The target is ThiS from Shewanella, a small sulfur carrier protein of thiamine biosynthesis. The site considered here spans several β-strands and their adjoining loops, with a mix of hydrophobic, polar and charged residues.

Target sequence: MINIFINDEIEQVELETCLYNVLEAYASKKGIKLAAIAVAVNGSVVPRATWQQTQCQANDKLELFSVVAGG

The binder is a 124-residue nanobody, starting from: QVQLVESGGGLVQPGGSLRLSCAASGFTSSNYVEGWFRQDPGKEREFVAALWSADGSTAYADSVKGRFTISRDNAKNTLYLQMNNPKPEDTAVYYCARRALDRYGGGKGGKMYWGQGTQVTVSS

Predicted structure:
């Protein structure tokens, strides 16, 4: 398990998990559609086409731009 | 008072072009993400394009990639969406949105602010 930050909130994810899986789990938890998300990791936009080939590292800062249901 | 005001919507022919504008006022954060969503009646809003202020990086939905371009005029504090080669399925109300990314912009990365929307209709 490693810690990452999604919009400044800490999340625990499994080591070697790809960005796609992280975003899918987060979107499911928040009730938003994966297709409605754009993301930057550590200040750099990650294109959707590369999400499955992108591994999250410990302490990565994910900044999402999405329609968020509720708070 | 913060405000986002969209303009530039209207009727466009397939294969033509249209430029949407979003004038921002009252925002104080210099680190933010802003962009466009769109919505048909009775459906959920969908992501179209976004621009990060820190480095100007952009992201696009697959459905508009290569046809739409997001850009910004910092002097006018205005975000643009250039819609080239529009298709009937691009018909929607287009909303400008902005979210602060620093703690001074509203806590946990700031809340999403929305404009009132502008209608774009692509004739079939």
């Amino acid at each position: 398990m490693i810690n990452i930050f999604i919009n400044d909130e800490i999340e625990q994810v499994e080591l070697e998990t790809c960005l796609y899986n992280v975003l899918e789990a987060y979107a499911s938890k928040k009730g938003i559609k994966l297709a409605a998300i754009a993301v930057a990791v550590n200040g750099s936009v990650v294109p959707r086409a590369t999400w499955q080939q992108t591994q999250c590292q410990a302490n990565d800062k994910l900044e999402l731009f999405s329609v968020v249901a509720g708070g | 008072q913060v405000q986002l005001v969209e303009s530039g919507g209207g009727l466009v022919q397939p294969g033509g072009s249209l430029r949407l504008s979003c004038a921002a006022s009252g925002f104080t954060s210099s680190n933010y993400v802003e962009g466009w969503f769109r919505q048909d009646p009775g459906k959920e809003r969908e992501f179209v394009a976004a621009l990060w202020s820190a480095d100007g990086s952009t992201a696009y939905a697959d459905s508009v990639k290569g046809r739409f371009t997001i850009s910004r005029d910092n002097a006018k504090n205005t975000l643009y969406l250039q819609m080239n080669n529009p298709k009937p399925e691009d018909t929607a109300v287009y909303y400008c949105a902005r979210r602060a990314l620093d703690r001074y912009g509203g806590g946990k990365g700031g809340k999403m602010y929305w404009g009132q929307g502008t209608q774009v209709t692509v004739s079939s």

All structures and verdicts here come from computation, and no affinity has been measured. Numbering is sequential along each chain, not by an antibody scheme. Every mutation is in the binder, and each variant is compared with the template, the best design up to that point. The first template is the starting nanobody, which cannot be placed reliably on ThiS.

What does Glu34→Asp + Gly35→Gln + Ala50→Gln + Ala97→Leu do, across all three CDRs?

Prediction: The variant is predicted to destabilize the complex. It shortens an acid and enlarges three small residues, which may crowd the binder, but neither design has a dependable pose to check this against.

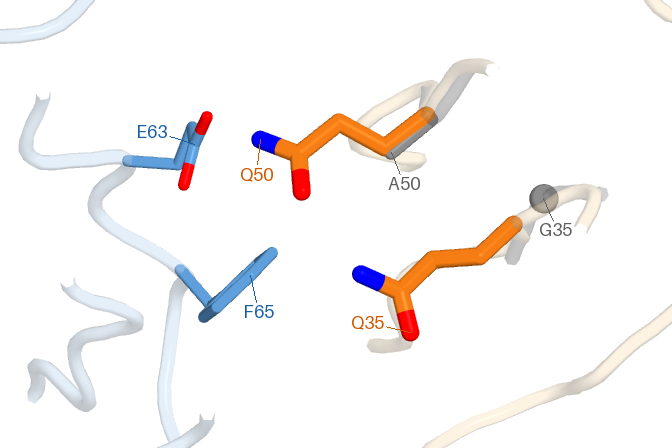
Ala50→Gln and Gly35→Gln with target Glu63 and Phe65, the old binder laid onto the new pose (old side chains gray, new ones orange, target residues blue). Each close-up shows one of several predicted models, with close polar atoms joined by dashes; the description keeps to bonds found in a majority of the models.

How does Trp52→His + Lys108→Asn, in CDR2 and CDR3, compare?

Prediction: A less stable complex is expected. A broad aromatic ring becomes smaller and more polar, and a positive charge goes. With placement still uncertain, no contact explains the result.

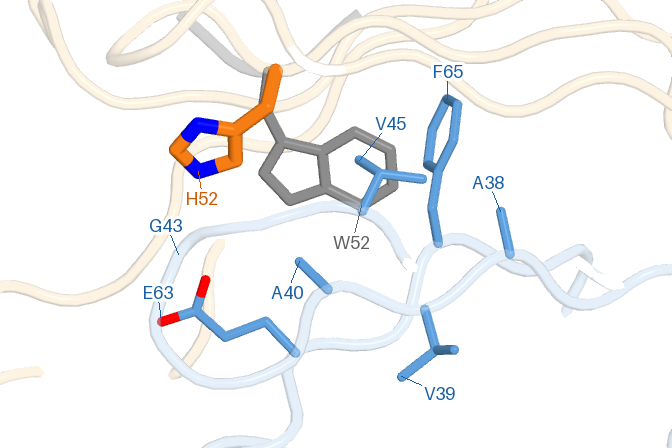
Trp52→His with target residues including Ala38, Val45 and Phe65.

What follows from Glu34→Arg + Arg99→Trp, in CDR1 and CDR3?

Prediction: This pair is computed to destabilize the complex. Reversing one charge and trading another for an aromatic ring leaves the docking unresolved.

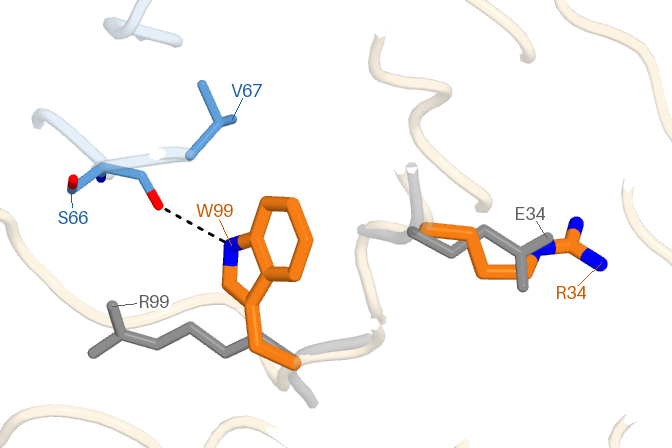
Arg99→Trp and Glu34→Arg with target Ser66 and Val67, the old binder laid onto the new pose.

How does Trp52→Asp + Asp55→Arg in CDR2 + Arg99→Phe + Lys108→Ser in CDR3 fare?

Prediction: Destabilization is predicted. CDR2 loses its large ring and CDR3 loses positive charge, but there are no trustworthy contacts to interpret.

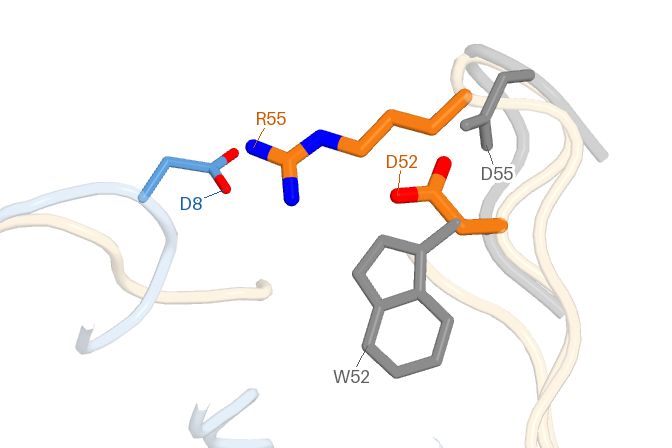
Trp52→Asp and Asp55→Arg with target Asp8, the old binder laid onto the new pose.

What about Val33→His + Ala50→Tyr + Ser57→Val + Arg99→Ser, touching each CDR?

Prediction: The model expects these to destabilize the complex. New rings in CDR1 and CDR2 add bulk without settling the binder in one place.

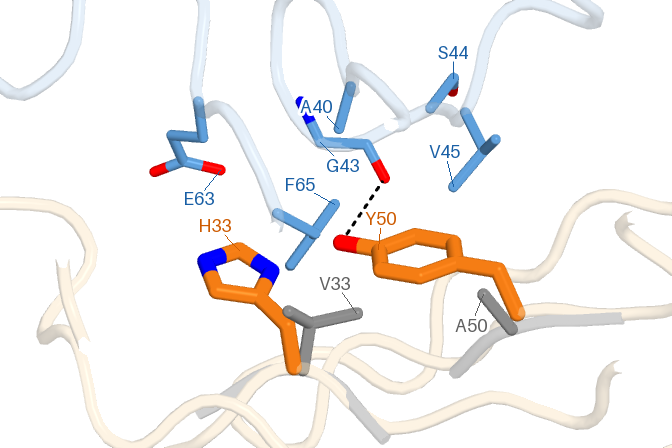
Ala50→Tyr and Val33→His with target residues including Val45, Glu63 and Phe65, the old binder laid onto the new pose.

What is the effect of Thr58→Ile + Ala59→Phe in CDR2 + Lys108→Glu + Met112→Tyr in CDR3?

Prediction: The complex is predicted to lose stability. CDR2 becomes more hydrophobic and a CDR3 charge flips, yet the orientation stays in doubt.

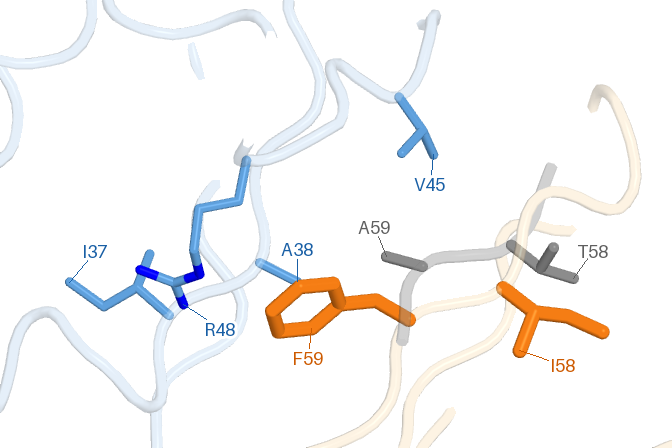
Ala59→Phe and Thr58→Ile with target Ile37, Ala38, Val45 and Arg48.

How does Gly107→Thr + Lys108→Tyr, within CDR3, compare?

Prediction: It is expected to destabilize the complex. Replacing glycine restricts a backbone, although the model is too unsure of the pose to show whether that matters.

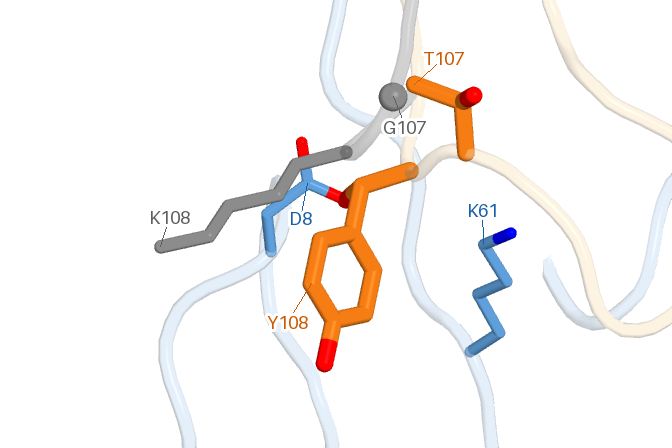
Lys108→Tyr and Gly107→Thr with target Asp8 and Lys61, the old binder laid onto the new pose.

What comes of Val33→Thr in CDR1 + Ala50→Pro + Ala59→Ile in CDR2 + Arg99→Ile in CDR3?

Prediction: Modelled stability falls. Proline lacks a backbone hydrogen-bond donor and could disturb the strand at position 50, but no reliable interface is available to support that guess.

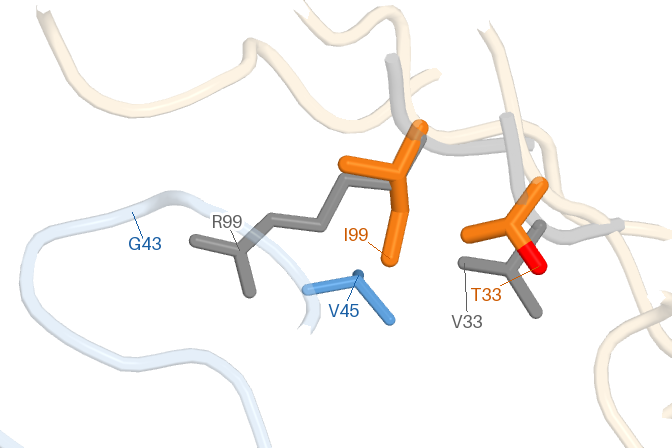
Arg99→Ile and Val33→Thr with target Gly43 and Val45, the old binder laid onto the new pose.

How does Glu34→Asp + Gly35→Asn in CDR1 + Arg99→Lys + Gly107→Val in CDR3 fare?

Prediction: The set is predicted to destabilize the complex. Charges are preserved while two glycines gain side chains. The pose remains uncertain, and the starting nanobody is still the template.

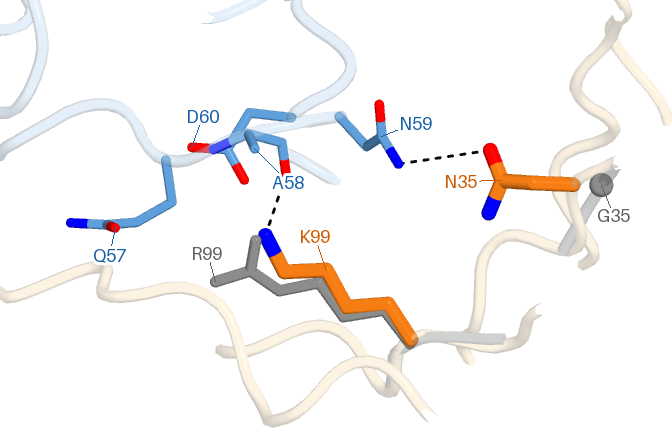
Arg99→Lys and Gly35→Asn with target Gln57, Ala58, Asn59 and Asp60, the old binder laid onto the new pose.

What does Leu101→Phe + Asp102→Asn do in CDR3?

Prediction: The pair is predicted to stabilize the complex greatly, and it becomes the template. A defined pose emerges, with binder Phe101 lying against target Asn7 and Glu63. Binder Asn102 rests on and hydrogen-bonds to target Asp8, while its backbone bonds to target Asp8 and Lys61. Removing a negative charge beside Asp8 plausibly relieves repulsion, and the ring offers a broad packing surface, but their contributions cannot be separated.

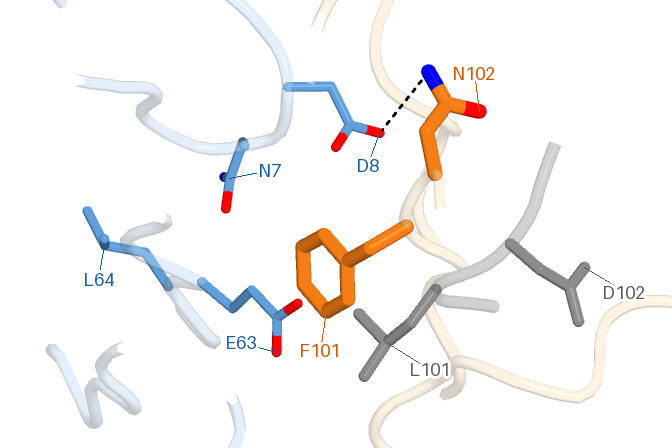
Leu101→Phe and Asp102→Asn with target Asn7, Asp8, Glu63 and Leu64.

What about Asn31→Asp in CDR1 + Asp55→Lys in CDR2 + Ala100→Pro + Tyr104→Ser in CDR3?

Prediction: This variant is expected to stabilize the complex and takes over as template. Binder Asp55 touched and hydrogen-bonded to target Ser44. The longer Lys55 keeps a bond there, lies along target Gly43 and donates a hydrogen bond to the backbone of target Asn42. Binder Trp52 shifts its bond from the side chain of target Glu63 to the backbone, and binder Arg99 gains one to the backbone of target Leu64.

These backbone bonds may outweigh the apparent costs. Binder Asp31 puts a like charge near target Glu63, and binder Asn102 loses its side-chain bond to target Asp8. Binder positions 100 and 104 also give up faint contacts with target Asp8 and Lys61, respectively.

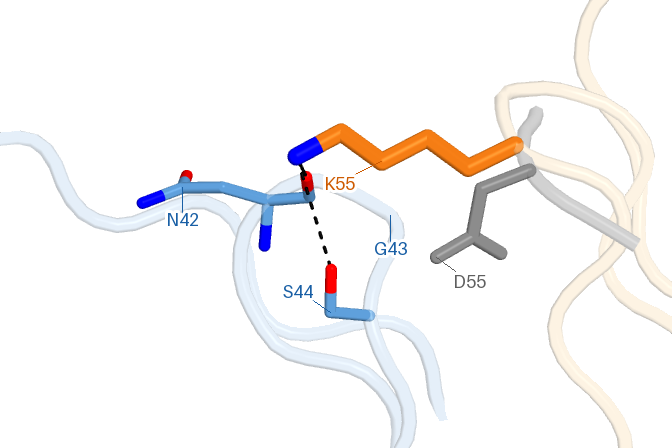
Asp55→Lys with target Asn42, Gly43 and Ser44.

How does Trp52→Phe + Ser57→Ala in CDR2 + Arg99→Met + Phe101→Pro in CDR3 compare?

Prediction: Severe destabilization is predicted, so the template stands. Binder Phe52 keeps much of tryptophan's hydrophobic seat, but loses target Phe65 and has no ring NH to bond to the target Glu63 backbone. Binder Ala57 and Met99 drop the bonds to the backbones of target Val45 and Leu64, though Met99 reaches Phe65. Binder Pro101 only grazes target Asp8, where phenylalanine covered Asn7, Asp8 and Glu63. Together the losses suggest that hydrophobic contact alone is not enough here.

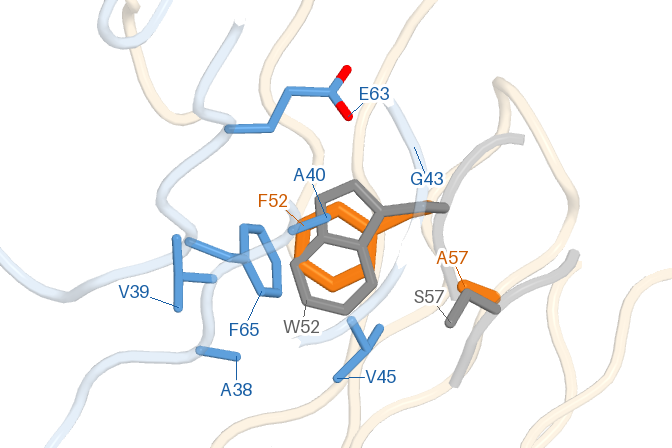
Trp52→Phe and Ser57→Ala with target residues including Val45, Glu63 and Phe65.

What follows from Asp31→Val in CDR1 + Arg99→Lys + Phe101→Ile + Gly107→Gln in CDR3?

Prediction: The variant is computed to destabilize the complex sharply and is set aside. Binder Val31 removes the like charge near target Glu63, and binder Lys99 gains a salt bridge to Glu63 and a hydrogen bond to target Asn7. However, binder Ile101 retains only Glu63 among phenylalanine's partners, and binder Gln107 loses glycine's light contact with target Asp8 and Glu9. Binder Trp52 and Lys55 also lose their bonds to the target backbone. An attractive charge pair apparently cannot make up for a looser fit elsewhere.

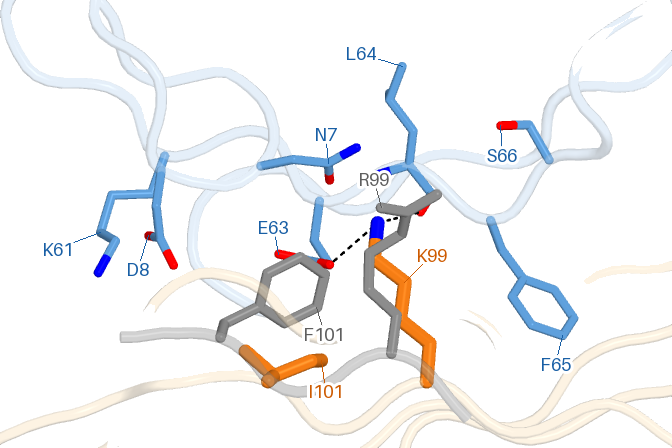
Arg99→Lys and Phe101→Ile with target residues including Asn7, Asp8, Glu63 and Leu64.

What is the effect of Glu34→Ile + Asn102→Arg, in CDR1 and CDR3?

Prediction: These mutations are predicted to stabilize the complex, giving a new template. The contacts at both positions do not explain why: binder residue 34 still just brushes target Phe65, and binder residue 102 still rests on target Asp8 with backbone bonds to Asp8 and Lys61. Arginine may complement the acidic Asp8, though no salt bridge is modelled, and isoleucine may suit a hydrophobic neighbor better than glutamate does.

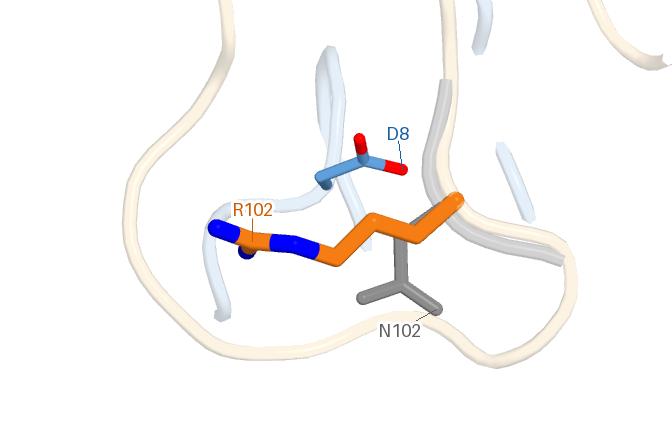
Asn102→Arg with target Asp8.

How does Ile34→Glu + Arg99→Val, in CDR1 and CDR3, fare?

Prediction: A loss of stability is expected, and the template is kept. Binder residue 34 regains its charge, still at the fringe of target Phe65. Binder Arg99 lay against target Asn7, whereas the short valine only skims Asn7, Leu64 and Phe65. Either change could be responsible.

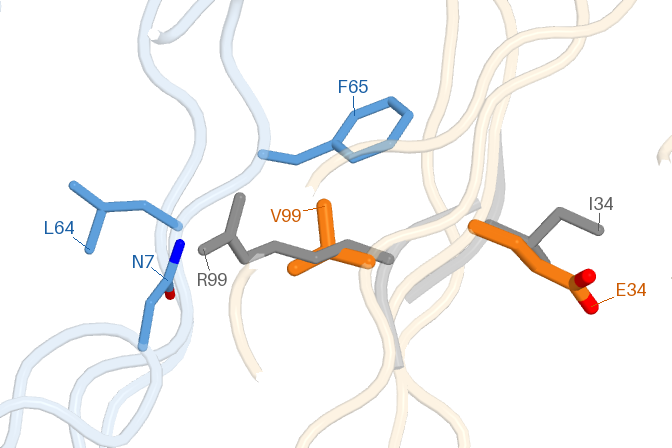
Arg99→Val and Ile34→Glu with target Asn7, Leu64 and Phe65.

What does Ser57→Val + Gly109→Gln do, in CDR2 and CDR3?

Prediction: It is predicted to destabilize the complex heavily, and the pose becomes unreliable. In the template, binder Ser57 sits against target Ser44 and Val45 and bonds to the Val45 backbone; valine has no hydroxyl to offer. Binder Gly109 passes close to target Asn7, Asp8 and Glu9, where a side chain may not fit.

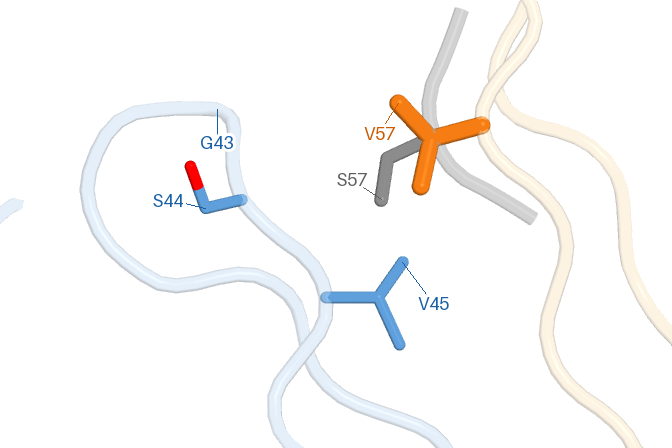
Ser57→Val with target Gly43, Ser44 and Val45.

What about Lys55→Arg + Arg99→Val, in CDR2 and CDR3?

Prediction: The computed complex is far less stable, with no dependable placement. Arginine keeps the charge at binder position 55, but its flat, bulky tip may not reproduce lysine's fit at target Asn42 and Gly43. Valine at binder position 99 is again probably too short to lie along target Asn7.

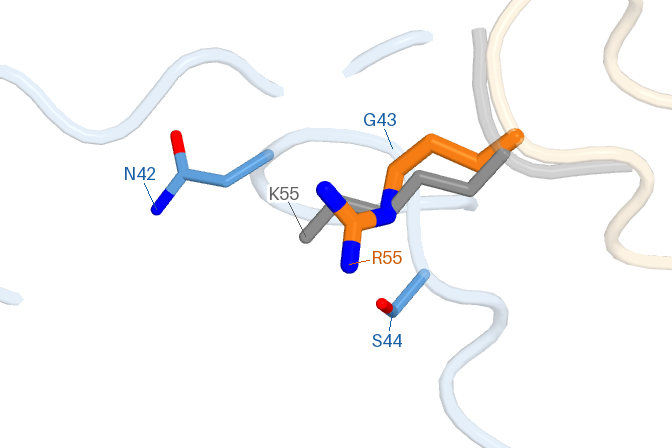
Lys55→Arg with target Asn42, Gly43 and Ser44, the variant laid onto the earlier design's pose.

How does Ile34→Arg in CDR1 + Lys55→Arg + Thr58→Ser in CDR2 + Gly109→Leu in CDR3 compare?

Prediction: Strong destabilization is predicted, and the binder can no longer be placed with confidence. Binder Ile34 and Thr58 had only marginal contact with target Phe65 and Val45, respectively. Arginine at 55 and a side chain at 109 have each accompanied a lost pose before, making them suspects, although neither is tested alone.

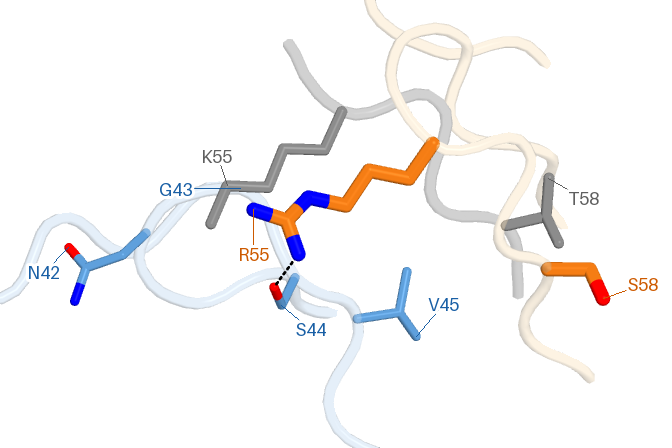
Lys55→Arg and Thr58→Ser with target Asn42, Gly43, Ser44 and Val45.

The best design overall carries Asn31→Asp + Glu34→Ile + Asp55→Lys + Ala100→Pro + Leu101→Phe + Asp102→Arg + Tyr104→Ser. It is predicted to form a much more stable complex than the starting nanobody, with moderate confidence in the interface.

Its sequence is: QVQLVESGGGLVQPGGSLRLSCAASGFTSSDYVIGWFRQDPGKEREFVAALWSAKGSTAYADSVKGRFTISRDNAKNTLYLQMNNPKPEDTAVYYCARRPFRRSGGGKGGKMYWGQGTQVTVSS

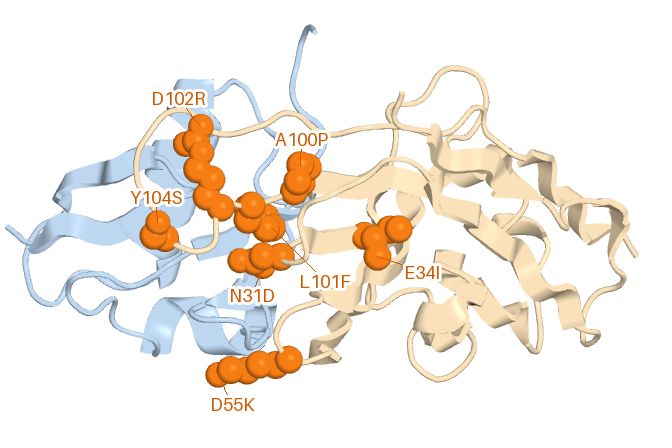
The whole final complex, with the target pale blue, the binder pale orange and side chains that differ from the start as orange spheres.

The predictions favor a binder that covers the hydrophobic strand surface of ThiS and hydrogen-bonds to the backbone around it. Target Phe65 is surrounded by binder Val33, Phe37, Phe47, Ala50, Trp52, Ala97 and Met112, while binder Phe37 and Trp114 cover target Val67. A framework salt bridge joins binder Glu44 to target Lys33.

In CDR2, the models favor tryptophan at 52, spanning target Ala38 to Ala40 and Val45 and bonding to the Glu63 backbone. They also favor lysine at 55 for the target Asn42 backbone and a small hydroxyl side chain at 57 for that of Val45. In CDR3, they favor arginine at 99 and an aromatic ring at 101 against target Asn7, and a non-acidic residue at 102, preferably arginine, beside target Asp8. Binder Gly106 adds a backbone bond to Asp8.

The predictions discourage stripping hydrogen-bond donors from CDR2, swapping Lys55 for arginine, shrinking 99 or 101, restoring a charge at 34, and adding side chains at Gly107 or Gly109. Because every variant combines mutations, each of these preferences is an inference from groups of changes.